Interviewer: The target is a BLUF protein from Paracoccus, a blue-light sensor that uses FAD, possibly shown here as a single domain. Its sequence is: MQLTRLVYASHHGGTSEEALRDIFDRSCSNNEKDGITGLLIAGEEDFLQLLEGGRTEVAECMMRIMKDDRHQRIRILLAGETGSRLFSEWSMRCMTTAQIRRKSRIATG

The starting binder is a nanobody, numbered sequentially along its chain rather than by an antibody scheme: DVQLVESGGGLVQPGGSLRLSCAASESDLSIYNIAWYRQGPGEQRELVAVIFSVGFPVYADSVKGRFTISRDNAKNMVYLLMSNLRPEDTAVYYCNRKNANPWGQGTQVTVSS

In silico complex, binder last:
């Protein structure tokens, strides 16, 4: 089974917590519906996202991202085909870097 | 700081085809995501298609299956091949990077019976 895997980074410039929650909610909802799995990480001013899914569905996701002004300076870091998902157990995981750092401290204790 | 020039517009009949070109004078287009936009009479500029730097194309629903965006890095060009044109495709077409200034003059496409 051939899937598309795409990794991109973008700039949000310090989006408010409310706007960030909205982005996470829409990303999870749209991607779950479209069979896209992956990870969305929000740092202080940037997004990093990995998308895995059908070619058409990933392309439609990228069109939505192109129309969203909270995704500036989009940079494609990797694009290709894959035979298996990295995130087959979750639809789309959305996290902030603060959440990642908090969990990392607990794990290393 | 990247200046893009659109060309290839014209008058065509419904069902016809046209290829638009996007050229840069002194910038290497291969490192950029290039998008085609269009603006019809009295309308807002809308995104039509994007070709990302890695060659991944995406399209608006209104043009899927009829338009093809491509790049030729050897010629430093991006193209929009428009097929099966409809009157509602009538617009000035622009190429640019997302949220970049300035915009070029665009190229007029008119689809009329």
């Amino acid at each position: 089974m051939q899937l598309t895997r795409l990794v991109y980074a973008s700039h949000h410039g310090g989006t408010s917590e409310e706007a960030l929650r909205d982005i996470f909610d829409r990303s999870c909802s749209n991607n779950e519906k479209d069979g896209i799995t992956g990870l969305l990480i929000a740092g202080e001013e940037d997004f990093l996202q990995l998308l895995e899914g059908g070619r058409t569905e990933v392309a439609e996701c990228m069109m939505r991202i192109m129309k969203d002004d909270r995704h500036q300076r989009i940079r494609i870091l990797l694009a290709g085909e894959t035979g298996s998902r990295l995130f087959s157990e979750w639809s789309m995981r959305c996290m902030t870097t603060a959440q990642i750092r908090r969990k990392s401290r607990i794990a290393t204790g | 700081d990247v200046q893009l020039v659109e060309s290839g517009g014209g008058l065509v009949q419904p069902g016809g085809s046209l290829r638009l070109s996007c050229a840069a004078s002194e910038s290497d287009l291969s490192i950029y995501n290039i998008a085609w936009y269009r603006q019809g009479p009295g309308e807002q500029r809308e995104l039509v298609a994007v070709i990302f730097s890695v060659g991944f194309p995406v399209y608006a629903d209104s043009v899927k299956g009829r338009f093809t965006i491509s790049r030729d890095n050897a010629k430093n060009m991006v193209y929009l091949l428009m097929s099966n044109l409809r009157p509602e495709d009538t617009a000035v077409y622009y190429c640019n990077r997302k949220n970049a200034n300035p915009w070029g003059q665009g190229t007029q496409v008119t689809v009329s019976s």

Where does it sit?

Designer: Against the target's helix from R55 to K67, the loop after it, and strand residues including L6 and I76. The structures and binding outcomes here are all computed, and none is measured.

Interviewer: The first mutant changes the binder's CDR2, with V to L at position 54 and Y to D at position 59. What happens?

Designer: V54 rests on the target's I76, and Y59 grazes its M63. Predicted binding is much weaker, with no reliable placement of the binder. Leucine may fit poorly or the acid may be unwelcome, but the pair can't be separated. The starting design remains the incumbent, our best so far.

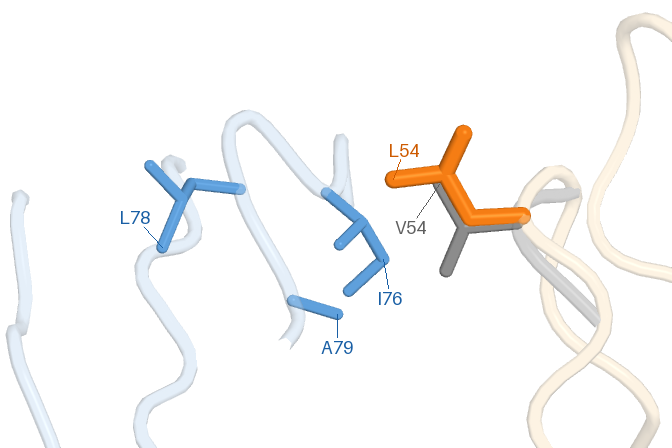
V to L at position 54, overlaid on the earlier pose near target I76, L78 and A79, with the old side chain gray, the new one orange and target residues blue. The close-ups each come from a single predicted structure, whose polar contacts are dashed; a bond that most other predictions lack is treated as absent in the text.

Interviewer: What about A to M at position 35 with V to A at position 50?

Designer: A35 in CDR1 brushes the target's M66, and V50 in CDR2 presses against it. This mutant is predicted to bind far more weakly and has no dependable pose. Moving bulk from one position to the other may spoil the fit around that methionine.

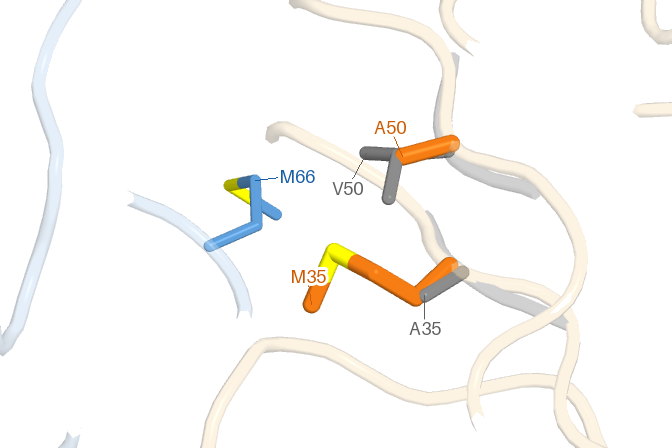
A to M at position 35 and V to A at position 50, beside target M66.

Interviewer: And V to W at position 54, by itself?

Designer: That replaces the valine on the target's I76. Predicted binding weakens sharply, and the model can't place the binder with confidence. Tryptophan is hydrophobic too, so its size and shape are the likely trouble.

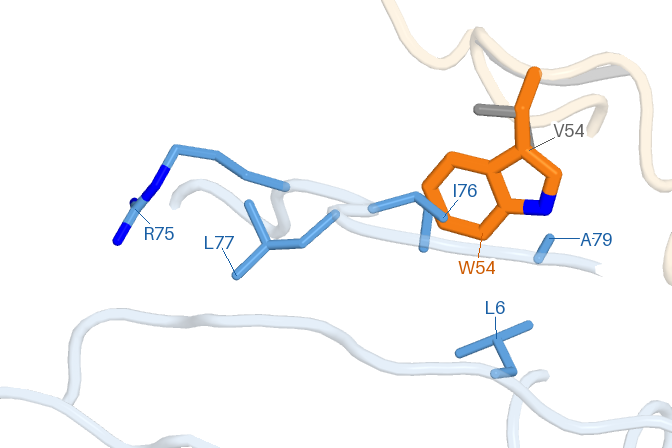
V to W at position 54, overlaid on the earlier pose near target L6, R75, I76 and A79.

Interviewer: How does V to I at position 50 fare with N to Y at position 99?

Designer: V50 lies on the target's M66, while N99 in CDR3 only skims its D69 and Q72. The prediction is much weaker binding, without a settled pose. Both side chains grow, and either could crowd the interface.

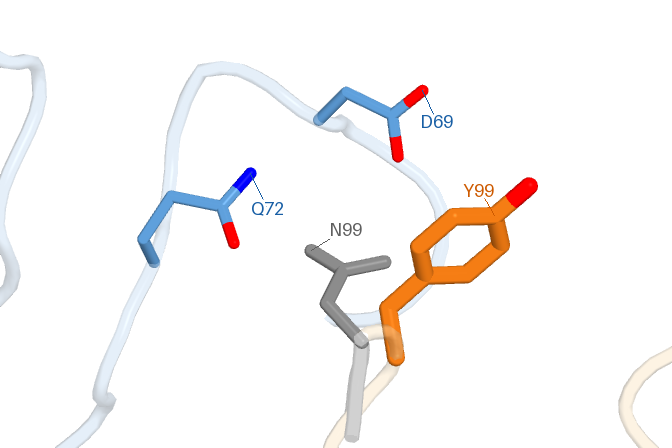
N to Y at position 99, overlaid on the earlier pose beside target D69 and Q72.

Interviewer: What does Y to R at position 59 do?

Designer: The tyrosine has only a glancing contact with the target's M63. Predicted binding is stronger, so this becomes the incumbent. Arginine touches M63 just as lightly, and the binder's framework residue L47 loses its contact with the target's M66. The contacts don't explain the gain.

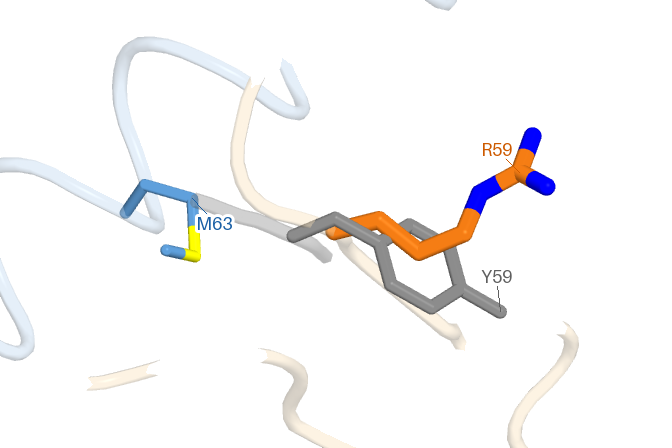
Y to R at position 59, beside target M63.

Interviewer: On that design, what about F to I at position 56 and R to K at position 59?

Designer: F56 in CDR2 sits against the target's T4, L6 and A59, and R59 grazes its M63. Binding is predicted to be far weaker, with the pose uncertain. Lysine keeps the charge, so I suspect the loss of the broad ring, though this pair doesn't isolate it.

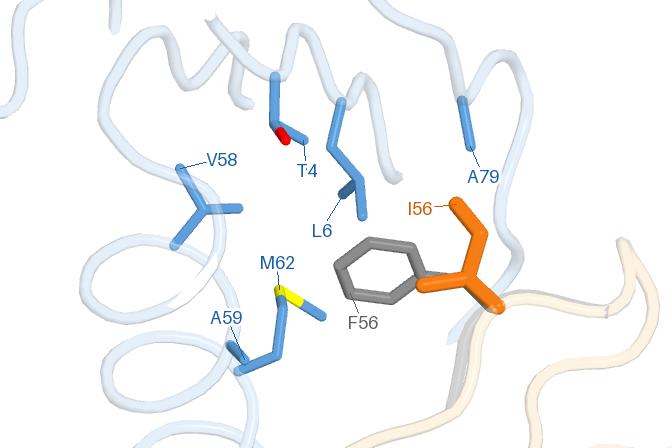
F to I at position 56, overlaid on the earlier pose near target T4, L6, A59 and M62.

Interviewer: And F to P at position 52?

Designer: This CDR2 phenylalanine nestles among the target's M62, M66 and I76, linking helix and strand. Much weaker binding is predicted, and no credible pose emerges. Proline probably can't cover that hydrophobic patch, and it may distort the binder's backbone.

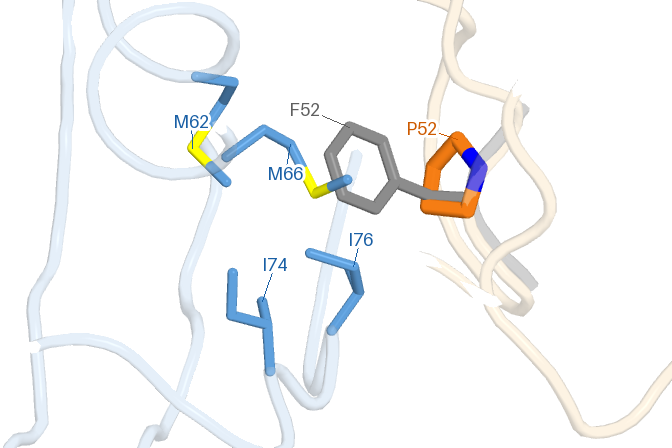
F to P at position 52, overlaid on the earlier pose near target M62, M66, I74 and I76.

Interviewer: What comes of N to E at position 33?

Designer: N33 in CDR1 hydrogen-bonds to the backbone of the target's I74. Predicted binding becomes far weaker, with no trustworthy placement. Glutamate is longer, charged and lacks asparagine's side-chain donor, so it likely can't keep that bond.

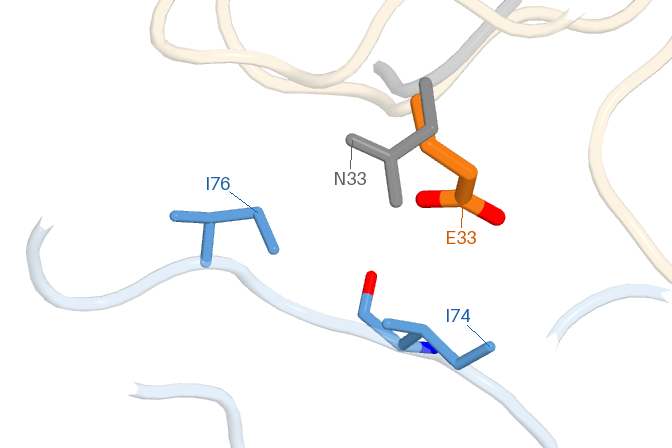
N to E at position 33, beside target I74 and I76.

Interviewer: How about V to D at position 54?

Designer: Again the valine on the target's I76 is replaced. The model gives much weaker binding and no firm pose. Aspartate is close to valine in size, but shedding water from its charge to lie against isoleucine is probably costly.

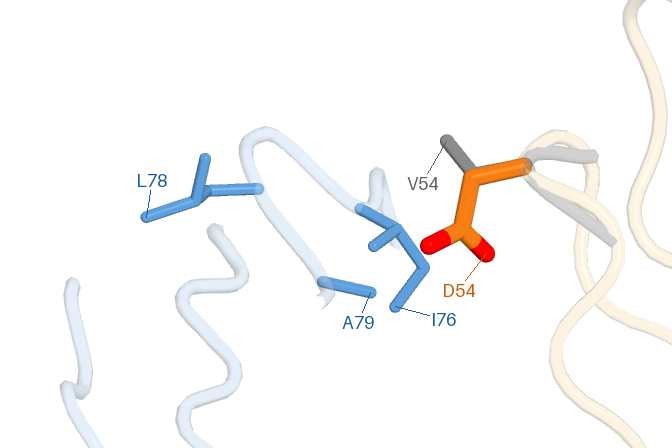
V to D at position 54, overlaid on the earlier pose near target I76, L78 and A79.

Interviewer: And F to K at position 56?

Designer: The ring covers the target's T4, L6 and A59. With lysine, predicted binding is far weaker and the binder's position is unresolved. A thin, charged chain seems a poor substitute for a flat nonpolar face there.

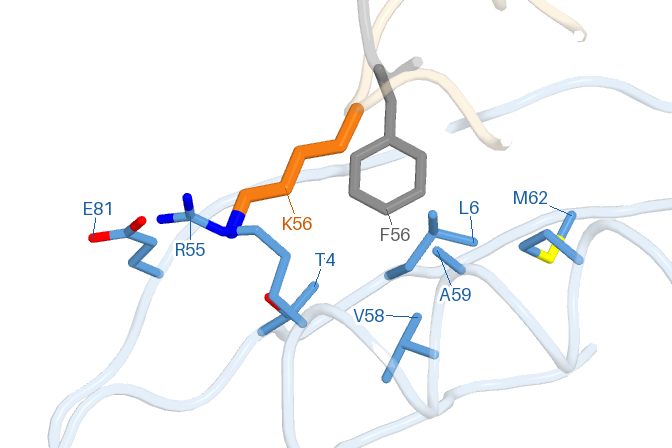
F to K at position 56, overlaid on the earlier pose near target T4, L6, R55 and A59.

Interviewer: What happens with V to D at position 58?

Designer: V58 in CDR2 leans on A59 and M63 of the target's helix. Predicted binding weakens greatly, leaving no convincing pose. The acid would face nonpolar side chains, with the target's negative E60 nearby, and both could count against it.

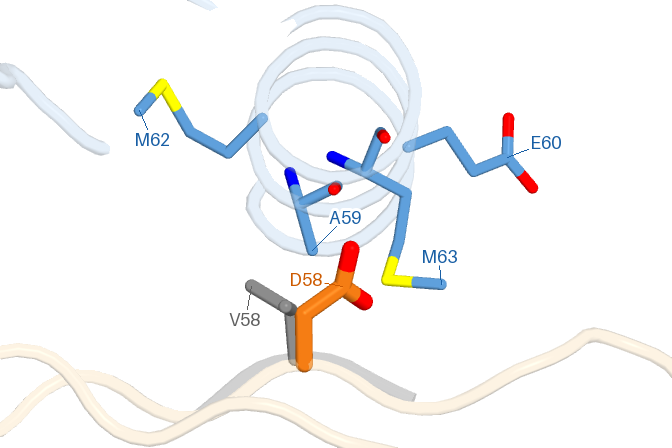
V to D at position 58, overlaid on the earlier pose near target A59, E60, M62 and M63.

Interviewer: What about V to I at both position 50 and position 54?

Designer: These valines meet the target's M66 and I76, respectively. The mutant's predicted binding is much weaker, and it can't be placed reliably. Each mutation adds just one carbon, which suggests that at least one spot has little spare room.

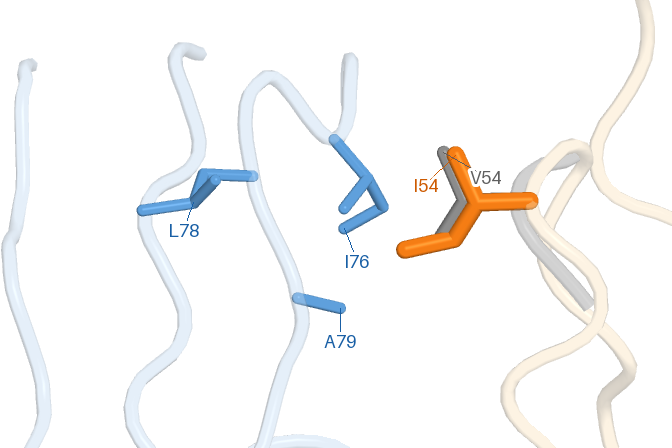
V to I at position 54, overlaid on the earlier pose near target I76, L78 and A79.

Interviewer: And S to N at position 53 with R to K at position 59?

Designer: S53 in CDR2 has no lasting contact with the target, and R59 brushes its M63. Stronger binding is predicted, and both mutations enter the incumbent. N53 lies against the target's R75 and I76 and hydrogen-bonds to the I76 backbone, while K59 still only brushes M63.

Elsewhere, the binder's L47 regains M66, its F52 gains I74 and its F56 gains I76, though its K98 slips off I74. Asparagine's hold on the strand is a plausible cause, but lysine may contribute.

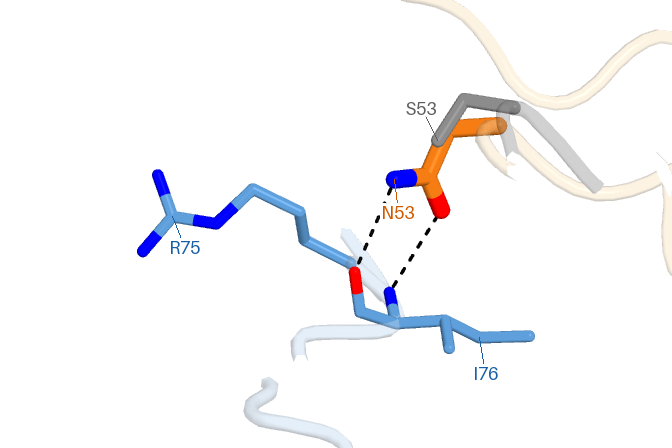
S to N at position 53, beside target R75 and I76.

Interviewer: From there, what does V to A at position 58 do?

Designer: The valine contacts the target's A59 and M63. Predicted binding is stronger, making this the incumbent. Alanine keeps the same partners, so the contacts alone give no explanation. Perhaps a smaller side chain lets the helix settle closer, without the charge aspartate brings.

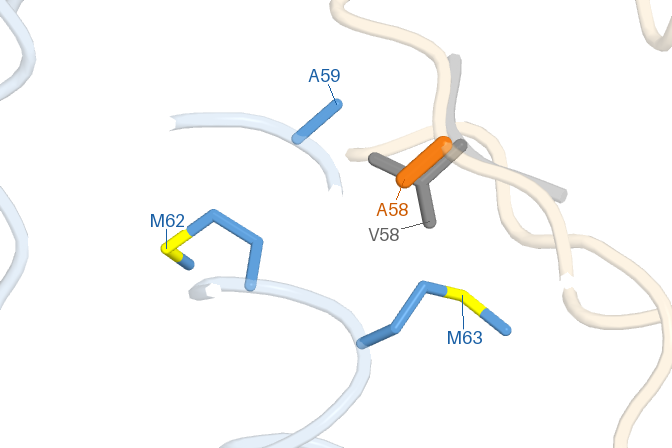
V to A at position 58, beside target A59, M62 and M63.

Interviewer: How about V to I at position 50 with K to Y at position 98?

Designer: V50 and CDR3's K98 both touch the target's M66, and K98 hydrogen-bonds to the backbone of its I65, M66, D68 and H71. Binding comes out far weaker in the prediction, with no secure pose. Tyrosine is unlikely to replace lysine's amine among the carbonyls at the helix end. However, isoleucine at 50 appears in other much weaker mutants, so either mutation could be responsible.

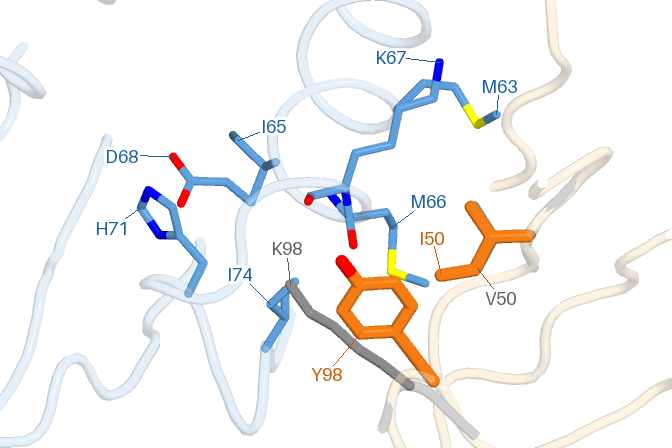
K to Y at position 98 and V to I at position 50, overlaid on the earlier pose near target I65, M66, D68 and H71.

Interviewer: And F to Y at position 56 with N to Y at position 99?

Designer: In the incumbent, F56 touches the target's L6, A59 and I76, and N99 hydrogen-bonds to its Q72. Predicted binding is much weaker, and the pose is in doubt. A hydroxyl at 56 may be stranded in nonpolar surroundings, or the ring at 99 may disrupt the bond to Q72.

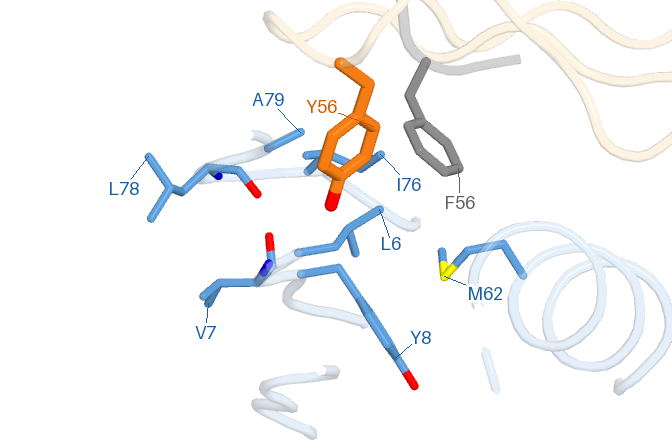
F to Y at position 56, overlaid on the earlier pose near target L6, Y8, M62 and I76.

Interviewer: What about N to G at position 53?

Designer: N53 touches the target's R75 and I76 and bonds to the I76 backbone. The model predicts weaker binding, so the incumbent stands. Glycine keeps no stable target contact, the binder's F56 loses I76, and its K98 loses the bond to I65. That suggests asparagine both grips the strand and steadies the wider interface.

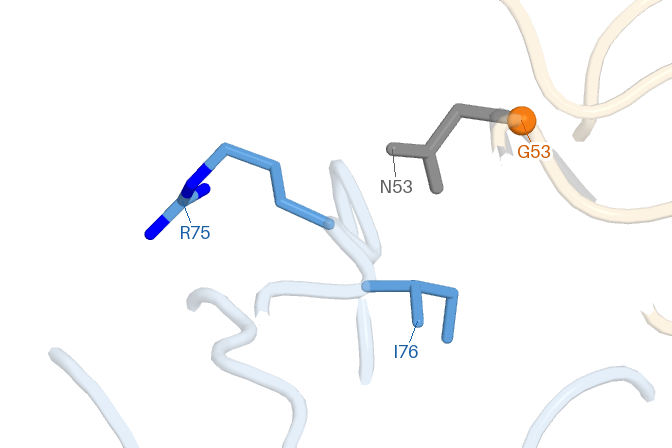
N to G at position 53, beside target R75 and I76.

Interviewer: Which design is best overall?

Designer: The one carrying S to N at position 53, V to A at position 58 and Y to K at position 59, the last by way of arginine. Its predicted binding is much stronger than the starting design's, and its interface is modelled with confidence. Its sequence is: DVQLVESGGGLVQPGGSLRLSCAASESDLSIYNIAWYRQGPGEQRELVAVIFNVGFPAKADSVKGRFTISRDNAKNMVYLLMSNLRPEDTAVYYCNRKNANPWGQGTQVTVSS

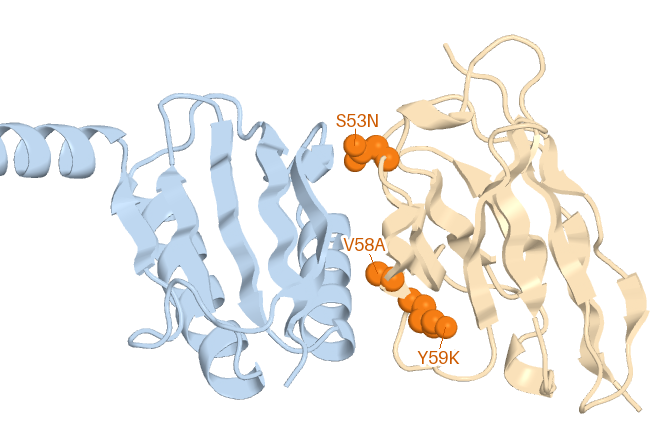
The whole final complex, with the target pale blue, the binder pale orange and side chains that differ from the start as orange spheres.

Interviewer: So what does this target want from a binder?

Designer: The predictions favor a close-fitting hydrophobic core over the target's L6, A59, M62, M63, M66 and I76. On the binder, that means phenylalanine at 52 and 56, compact valine at 54 and small alanine at 58. V50 and L47 also cover M66, although 50 is never changed alone and 47 is never changed.

Around that core, they favor hydrogen bonds to the target's backbone, from the binder's N33 to I74, N53 to I76 and K98 to the helix end and following loop. The binder's N99 bonds to Q72, and its K64 forms a salt bridge with E60, which also has the binder's like-charged D61 nearby. Position 59 does well with a basic side chain, for reasons the contacts leave open.

The predictions argue against charge at 54, 56 or 58, a large ring at 54, proline at 52, glutamate at 33 and glycine at 53. Added bulk at 50 or 99 is also suspect, though that evidence comes only from paired mutations.